The target was a DUF523 domain-containing protein from Gammaproteobacteria.

Target sequence: MKKENYQLLISACLFGERVRYDAKLNKLEHTLLQQWINEDIVLPVCPEVIGGLPTPRAPAEIMTNGTIQTVQQEDVSEAFHRGAQKTLAIALKHGIKIAILTERSPSCGSSNIYNGEFSNTLIEGQGITTQLLRNNGILVFNQFQLEEVQKHLSFSQKLP

Starting binder sequence: GLAEDFLRSPAKQRRFFRVFRRNFGEDAPEMRRDFRRRLRRGESVEEALEELRERMEEAGADYLADWYLALMEALYRAALRRQ

A model of the two together, with the target as the first chain:
């Protein structure tokens, strides 16, 4: 019987699932990710989809008043927060302490998000899911930081 | 879904083009004219969309590009079916 030992939560689109708002594939091609997949330690999640949003969907940004709206001015805040809560619950259920989430996303952005004006303008900030995970002690990295993730995994695996 | 809602809503169509113009400025009407011209010449929607993608990338690679392309595709495939 295979024993589940998930150590990494990853945005499902980086894993190669068709879950992006634009329905495009965004599979991350990286030897470390392939290694982790082969070790059966990766759990893919799309917070927006498990929060109830369809694929495809209109792109969304976080507004200055804190709501999350699509470019078509549809309020999707409840779905985003629901997805964040479900993502945290999954991480806690599996004892996961590290997530790799898609940068710039209003759910998953780790350092930068769009400014709420749909003007292709990045600002410092975190996505809704990233904020919730970090507030609960989970380290969040983006798709450009896999070597840094590996260092955390290697150090953790050395501890009895 | 997304395409059907767009095709049924003049308000969503107006907002789409407003956002497109705001983000590409003076290039936006030329991109639209070129796209229509290619279709009138008999290029496939796929070929015209690829050229539009290239123009968007040259103008600054917009994270909204796939949304623009998906809705342009929906709009013009529907229009071509009526001809």
């Amino acid at each position: 019987m295979k024993k589940e030992n998930y150590q990494l939560l990853i945005s499902a689109c980086l894993f190669g699932e068709r879950v992006r708002y634009d329905a495009k594939l965004n599979k991350l091609e990286h030897t470390l990710l392939q290694q982790w997949i082969n070790e059966d330690i990766v759990l893919p999640v799309c917070p927006e989809v498990i929060g109830g949003l369809p694929t495809p969907r209109a792109p969304a940004e976080i507004m200055t008043n804190g709501t999350i709206q699509t470019v078509q001015q549809e309020d999707v805040s409840e779905a985003f927060h629901r997805g964040a809560q479900k993502t945290l619950a999954i991480a806690l259920k599996h004892g996961i302490k590290i997530a790799i989430l898609t940068e710039r996303s209003p759910s998953c952005g780790s350092s930068n998000i769009y400014n709420g004006e749909f003007s292709n303008t990045l600002i410092e900030g975190q996505g809704i899911t990233t904020q919730l995970l970090r507030n609960n002690g989970i380290l969040v990295f983006n798709q450009f930081q896999l070597e840094e993730v590996q260092k955390h995994l290697s150090f953790s695996q050395k501890l009895p | 879904g997304l395409a059907e809602d767009f095709l049924r809503s003049p308000a969503k169509q107006r907002r789409f083009f407003r956002v497109f113009r705001r983000n590409f400025g003076e290039d936006a009407p030329e991109m639209r004219r070129d796209f229509r011209r290619r279709l009138r010449r008999g290029e496939s929607v796929e070929e015209a969309l690829e050229e539009l993608r290239e123009r968007m990338e040259e103008a600054g690679a917009d994270y909204l590009a796939d949304w623009y392309l998906a809705l342009m595709e929906a709009l013009y495939r529907a229009a071509l079916r009526r001809q």

All structures and binding outcomes here were computed predictions, and none was tested by experiment.

The first mutant changed the binder's tyrosine 63 to glutamate and tryptophan 67 to methionine, and predicted binding fell far below that of the starting design, the running best. Tyr63 had touched the target's Tyr21 and Tyr114, while Trp67 had rested against its Pro59, Val71 and Gln72. No reliable pose emerged, perhaps because two broad aromatic surfaces went at once.

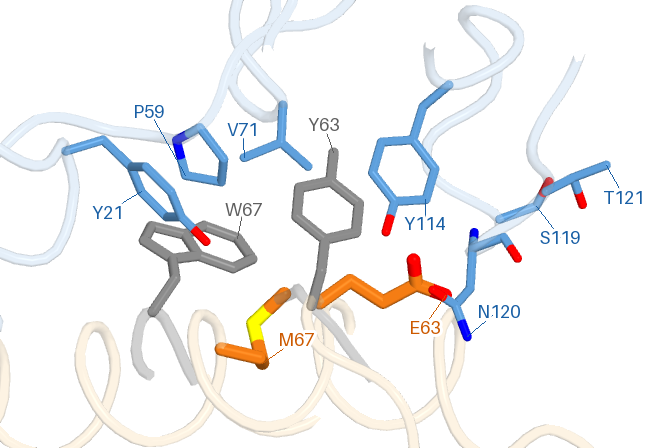
Tyrosine 63 to glutamate and tryptophan 67 to methionine, overlaid on the earlier pose near the target's Tyr21, Pro59, Val71 and Tyr114, with old side chains gray, new ones orange and target residues blue. Here and below, any dashes link polar atoms that lie close in one sampled model; the text counts only contacts that most of the models share.

Versus the running best, lysine 12 to tryptophan with leucine 64 to arginine was predicted to bind far worse. Lys12 had formed a salt bridge with the target's Glu74, and Leu64 had packed against its Pro59 and Phe118. Removing a charge pair or putting charge on a nonpolar patch could each explain the uncertain placement.

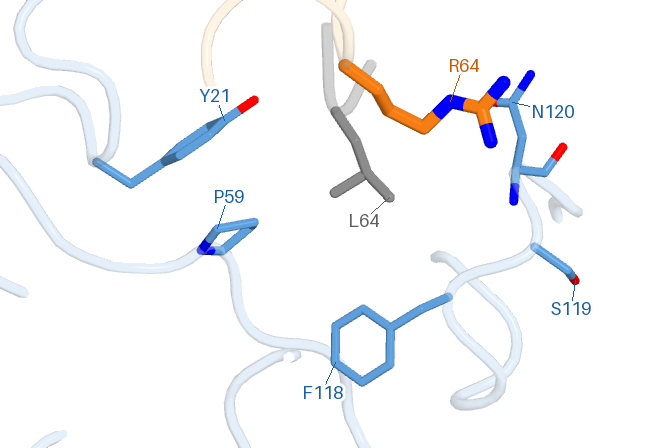
Leucine 64 to arginine, overlaid on the earlier pose near the target's Pro59 and Phe118.

With arginine 22 to tyrosine and arginine 53 to tyrosine, the binder's modelled hold was much weaker, and its pose was unresolved. Arg22 had hydrogen-bonded to the target's backbone at Glu117 and Phe118, which a rigid ring might struggle to reach. Removing Arg53's like charge near the target's Lys24 evidently did not compensate.

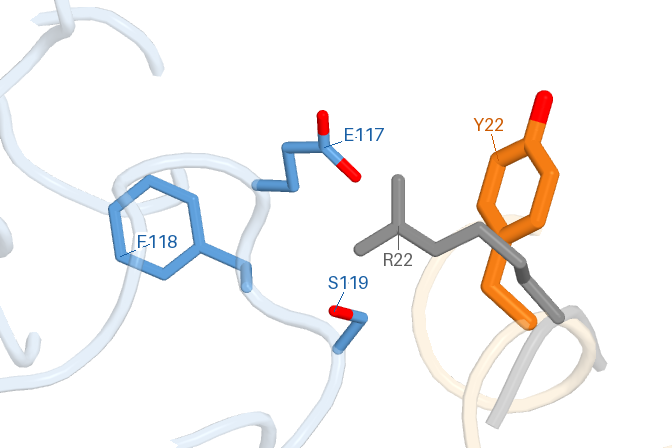
Arginine 22 to tyrosine, overlaid on the earlier pose near the target's Glu117 and Phe118.

For leucine 2 to valine with tyrosine 63 to phenylalanine, the prediction was a large loss. Leu2 had lain along the target's Pro56, Arg57 and Ala58. Valine shortened that reach and phenylalanine removed a hydroxyl, but without a dependable pose neither could be singled out.

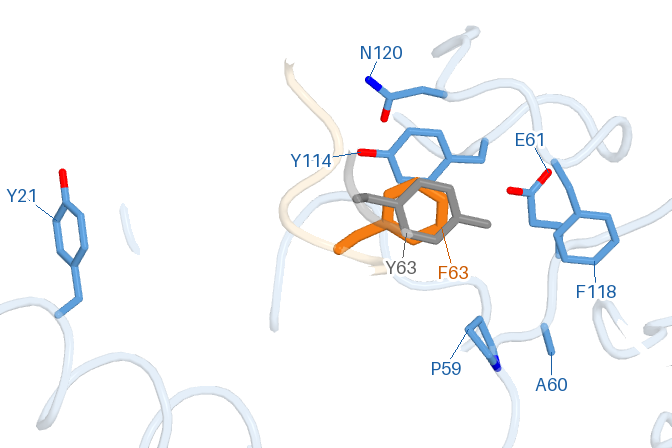
Tyrosine 63 to phenylalanine, with the target's Tyr21, Glu61 and Tyr114.

Aspartate 62 to glutamate with tyrosine 63 to proline was also expected to bind far worse. Asp62 had only grazed the target's Asn120. Proline removed the aromatic ring and constrained the binder's loop, possibly explaining why no convincing complex formed.

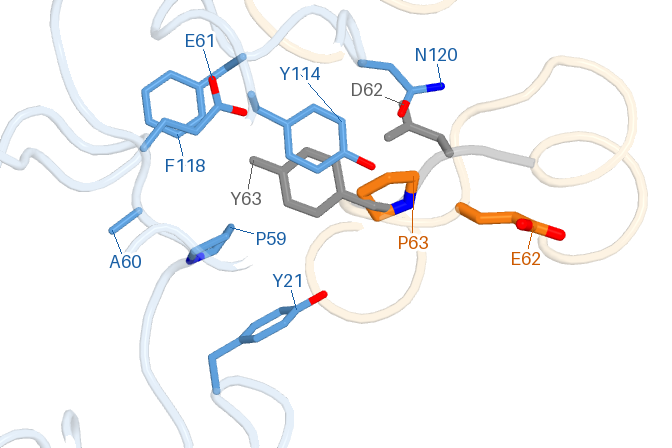
Aspartate 62 to glutamate and tyrosine 63 to proline, with the target's Tyr21, Tyr114 and Asn120.

In the mutant with alanine 3 to serine and tyrosine 63 to histidine, the predicted hold was about unchanged. Position 3 made no lasting contact either way. His63 gave up a backbone hydrogen bond to the target's Tyr21, stayed against its Tyr114 and bonded to its Glu61, apparently an even trade. Neither edit was kept.

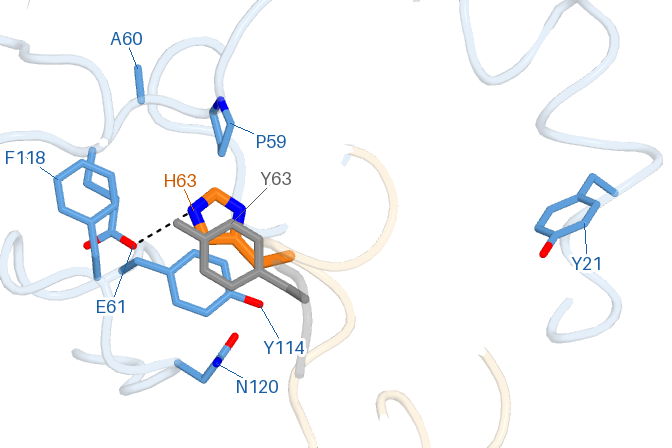
Tyrosine 63 to histidine, with the target's Tyr21, Glu61 and Tyr114.

Arginine 22 to tyrosine with aspartate 66 to leucine gave a large loss in computed binding, with no trustworthy pose. Asp66 had sat against the target's Lys24 and its like-charged Asp22. Both mutants carrying Tyr22 had now fared badly, casting suspicion on that edit without isolating it.

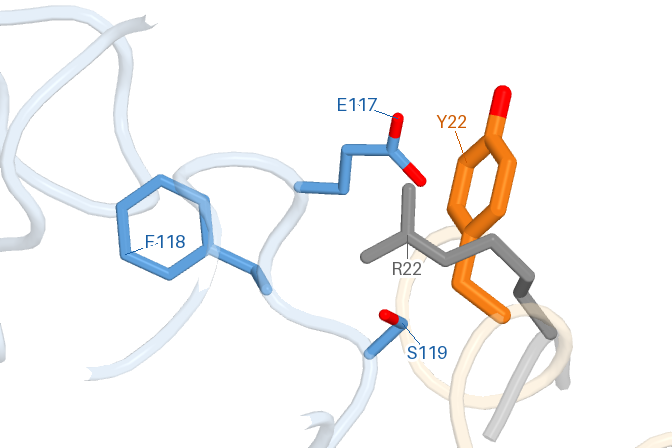
Arginine 22 to tyrosine, overlaid on the earlier pose beside the target's Glu117, Phe118 and Ser119.

Versus the running best, arginine 22 to lysine with alanine 61 to asparagine was predicted to bind better. Lys22 retained the hydrogen bond to the target's Glu117 backbone, though not the one to Phe118. Where Ala61 had merely brushed the target's Asn120, Asn61 hydrogen-bonded to it, a plausible source of the gain. Both edits were carried forward.

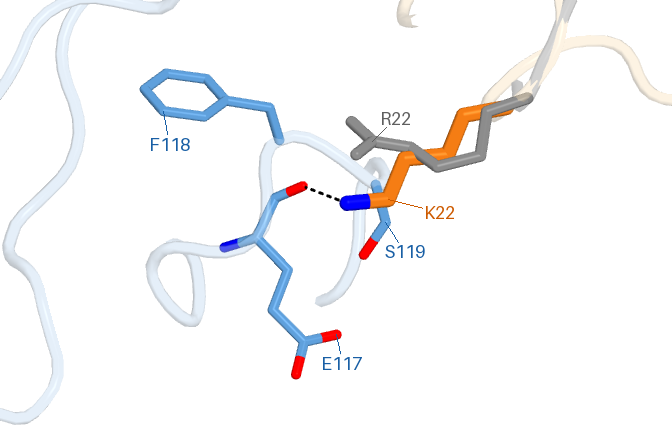
Arginine 22 to lysine, with the target's Glu117 and Phe118.

With arginine 15 to threonine and asparagine 61 to serine, the modelled hold was weaker. Arg15 had bonded to the target's Val71 backbone and packed on its Gln72 and Gln73, whereas Thr15 reached only Gln72. Ser61 lost the bond to the target's Asn120. Both replacements seemed too short, and both were dropped.

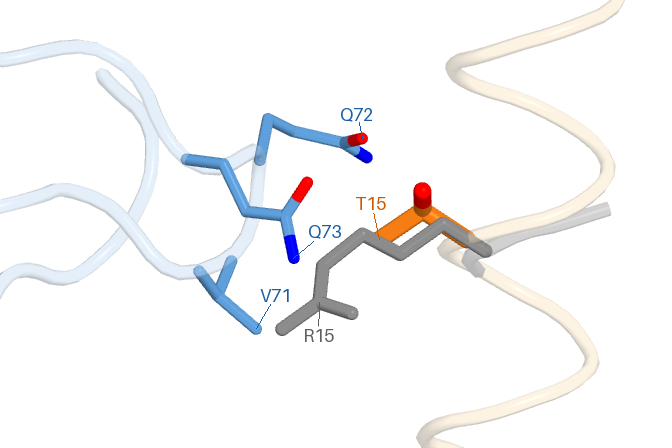
Arginine 15 to threonine, with the target's Val71, Gln72 and Gln73.

For tyrosine 63 to histidine with methionine 72 to phenylalanine, the result was a predicted gain, and this mutant became the running best. In this background Tyr63 already bonded to the target's Glu61 and touched its Tyr114 and Asn120. His63 preserved those contacts, adding packing on Phe118 and a hydrogen bond to the Asn120 backbone. Binder position 72 had no steady contact before or after. Since histidine had earlier brought no gain, the benefit may have depended on the edits already kept, or on Phe72.

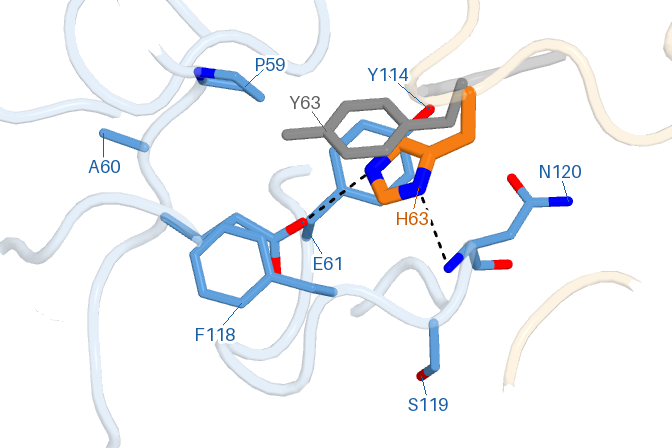
Tyrosine 63 to histidine, with the target's Glu61, Tyr114, Phe118 and Asn120.

Asparagine 61 to serine with histidine 63 to valine was expected to bind far worse than the running best. Both new residues bonded to the target's Asn120 through their backbones, and Val63 still touched its Tyr114. However, valine's nonpolar side chain could not bond to the target's Glu61 and no longer reached Phe118, which probably contributed.

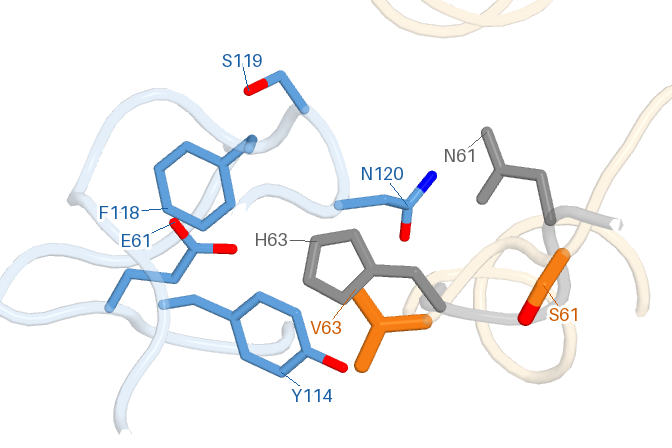
Histidine 63 to valine and asparagine 61 to serine, with the target's Glu61, Tyr114 and Asn120.

With alanine 70 to leucine and tyrosine 76 to histidine, the computed hold was stronger, and both edits joined the running best. Ala70 had made no stable contact, but the longer Leu70 reached the target's Pro56. Position 76 stayed out of steady contact, so the added nonpolar packing was the likelier explanation.

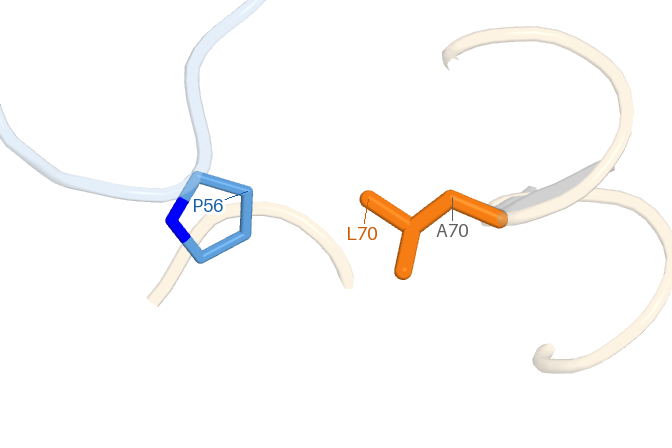
Alanine 70 to leucine, with the target's Pro56.

Phenylalanine 6 to aspartate with phenylalanine 16 to leucine brought a large predicted loss. Neither ring had engaged the target much. Leu16 gained contact with the target's Val71, but Asp6 placed a negative charge near its Glu74. The binder's Leu2 also left the target's Arg57 and Ala58, and Trp67 left Val71, suggesting that the rings had supported the binder's own helix packing.

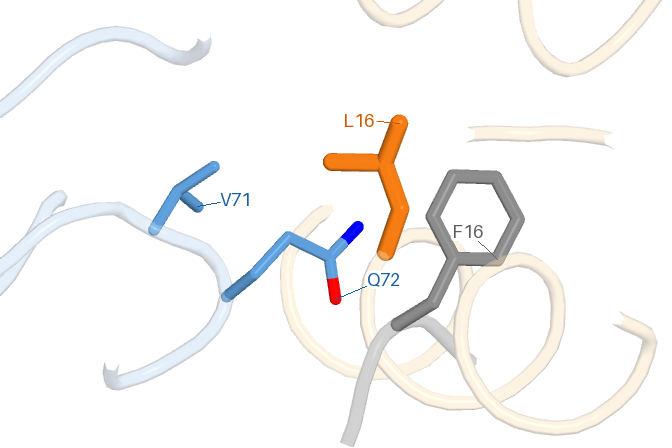
Phenylalanine 16 to leucine, with the target's Val71 and Gln72.

Versus the running best, arginine 15 to lysine with leucine 70 to aspartate was modelled as binding far worse, and could not be placed reliably. Arg15 had hydrogen-bonded to the target's Gln72 and Gln73, a span that lysine's single amine might not cover. Aspartate was also a poor chemical match for the target's nonpolar Pro56.

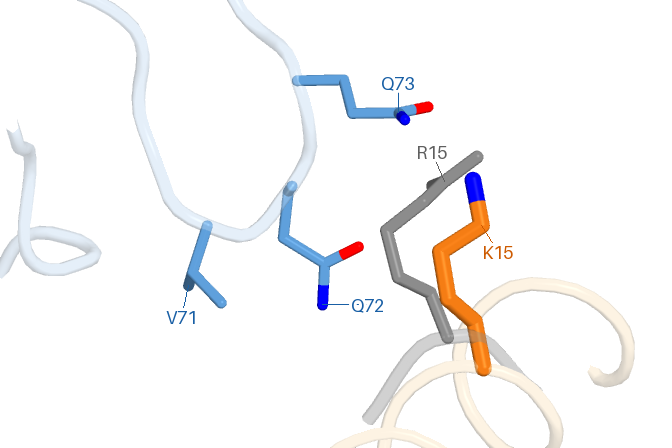
Arginine 15 to lysine, overlaid on the earlier pose near the target's Gln72 and Gln73.

With phenylalanine 16 to threonine and histidine 63 to threonine, the predicted hold was much weaker. Thr16 hydrogen-bonded to the target's Gln72, and Thr63 to its Tyr21, Tyr114 and Asn120, while Lys22 gained a salt bridge to its Glu117. Yet the bond to the target's Glu61 vanished, Leu2 left Ala58, and Lys12 lost its bonds to Gln72 and Glu74. The new polar contacts apparently could not replace the established ones.

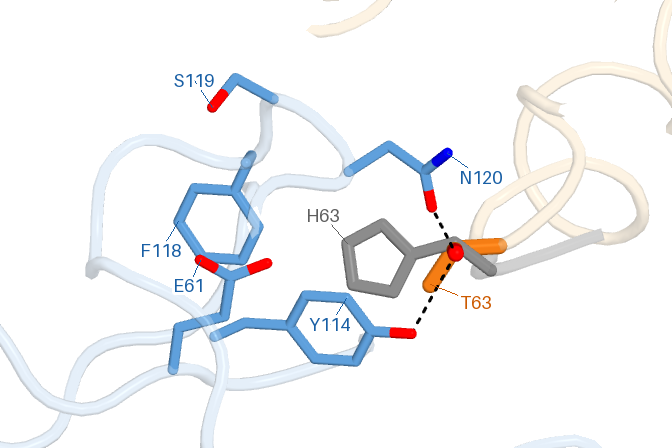
Histidine 63 to threonine, with the target's Glu61, Tyr114 and Asn120.

The best design overall carried Lys22, Asn61, His63, Leu70, Phe72 and His76. It had a confidently modelled interface and was predicted to bind far better than the start.

Final binder sequence: GLAEDFLRSPAKQRRFFRVFRKNFGEDAPEMRRDFRRRLRRGESVEEALEELRERMEEAGNDHLADWYLLLFEALHRAALRRQ

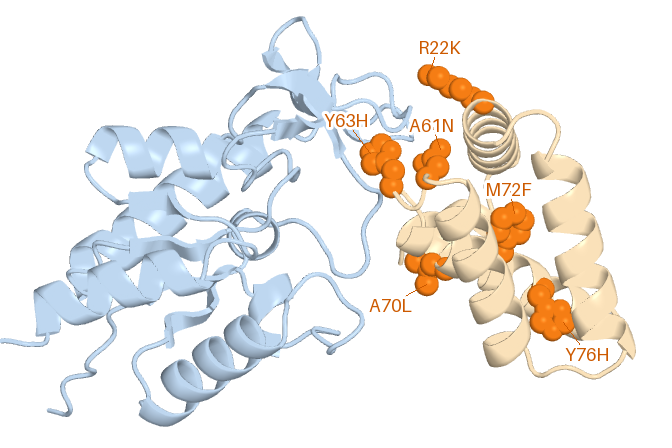
The final complex, with the target pale blue, the binder pale orange and side chains differing from the start as orange spheres.

Because edits came in pairs, preferences at single positions remained inferences. The predictions favored large nonpolar side chains at binder Leu2, Leu64, Trp67 and Leu70, covering the target's Pro56 to Pro59 loop and Phe118, with Val19 on the target's Val71. They favored long, positive side chains along the second helix: Lys12 for the target's Glu74, Arg15 for its Gln72 and Gln73, and Lys22 for its Glu117 backbone, beside Asn23 bonding to the Phe118 backbone. In the binder's loop, they favored asparagine at 61 against the target's Asn120, and at 63 a hydrogen-bonding ring able to reach its Glu61 and Tyr114.

The predictions weighed against charges on the nonpolar patches, an acid near the target's Glu74, tyrosine at binder position 22, shorter side chains at 15 and 61, nonaromatic residues at 63, and replacing Phe6 or Phe16, however little those rings touched the target.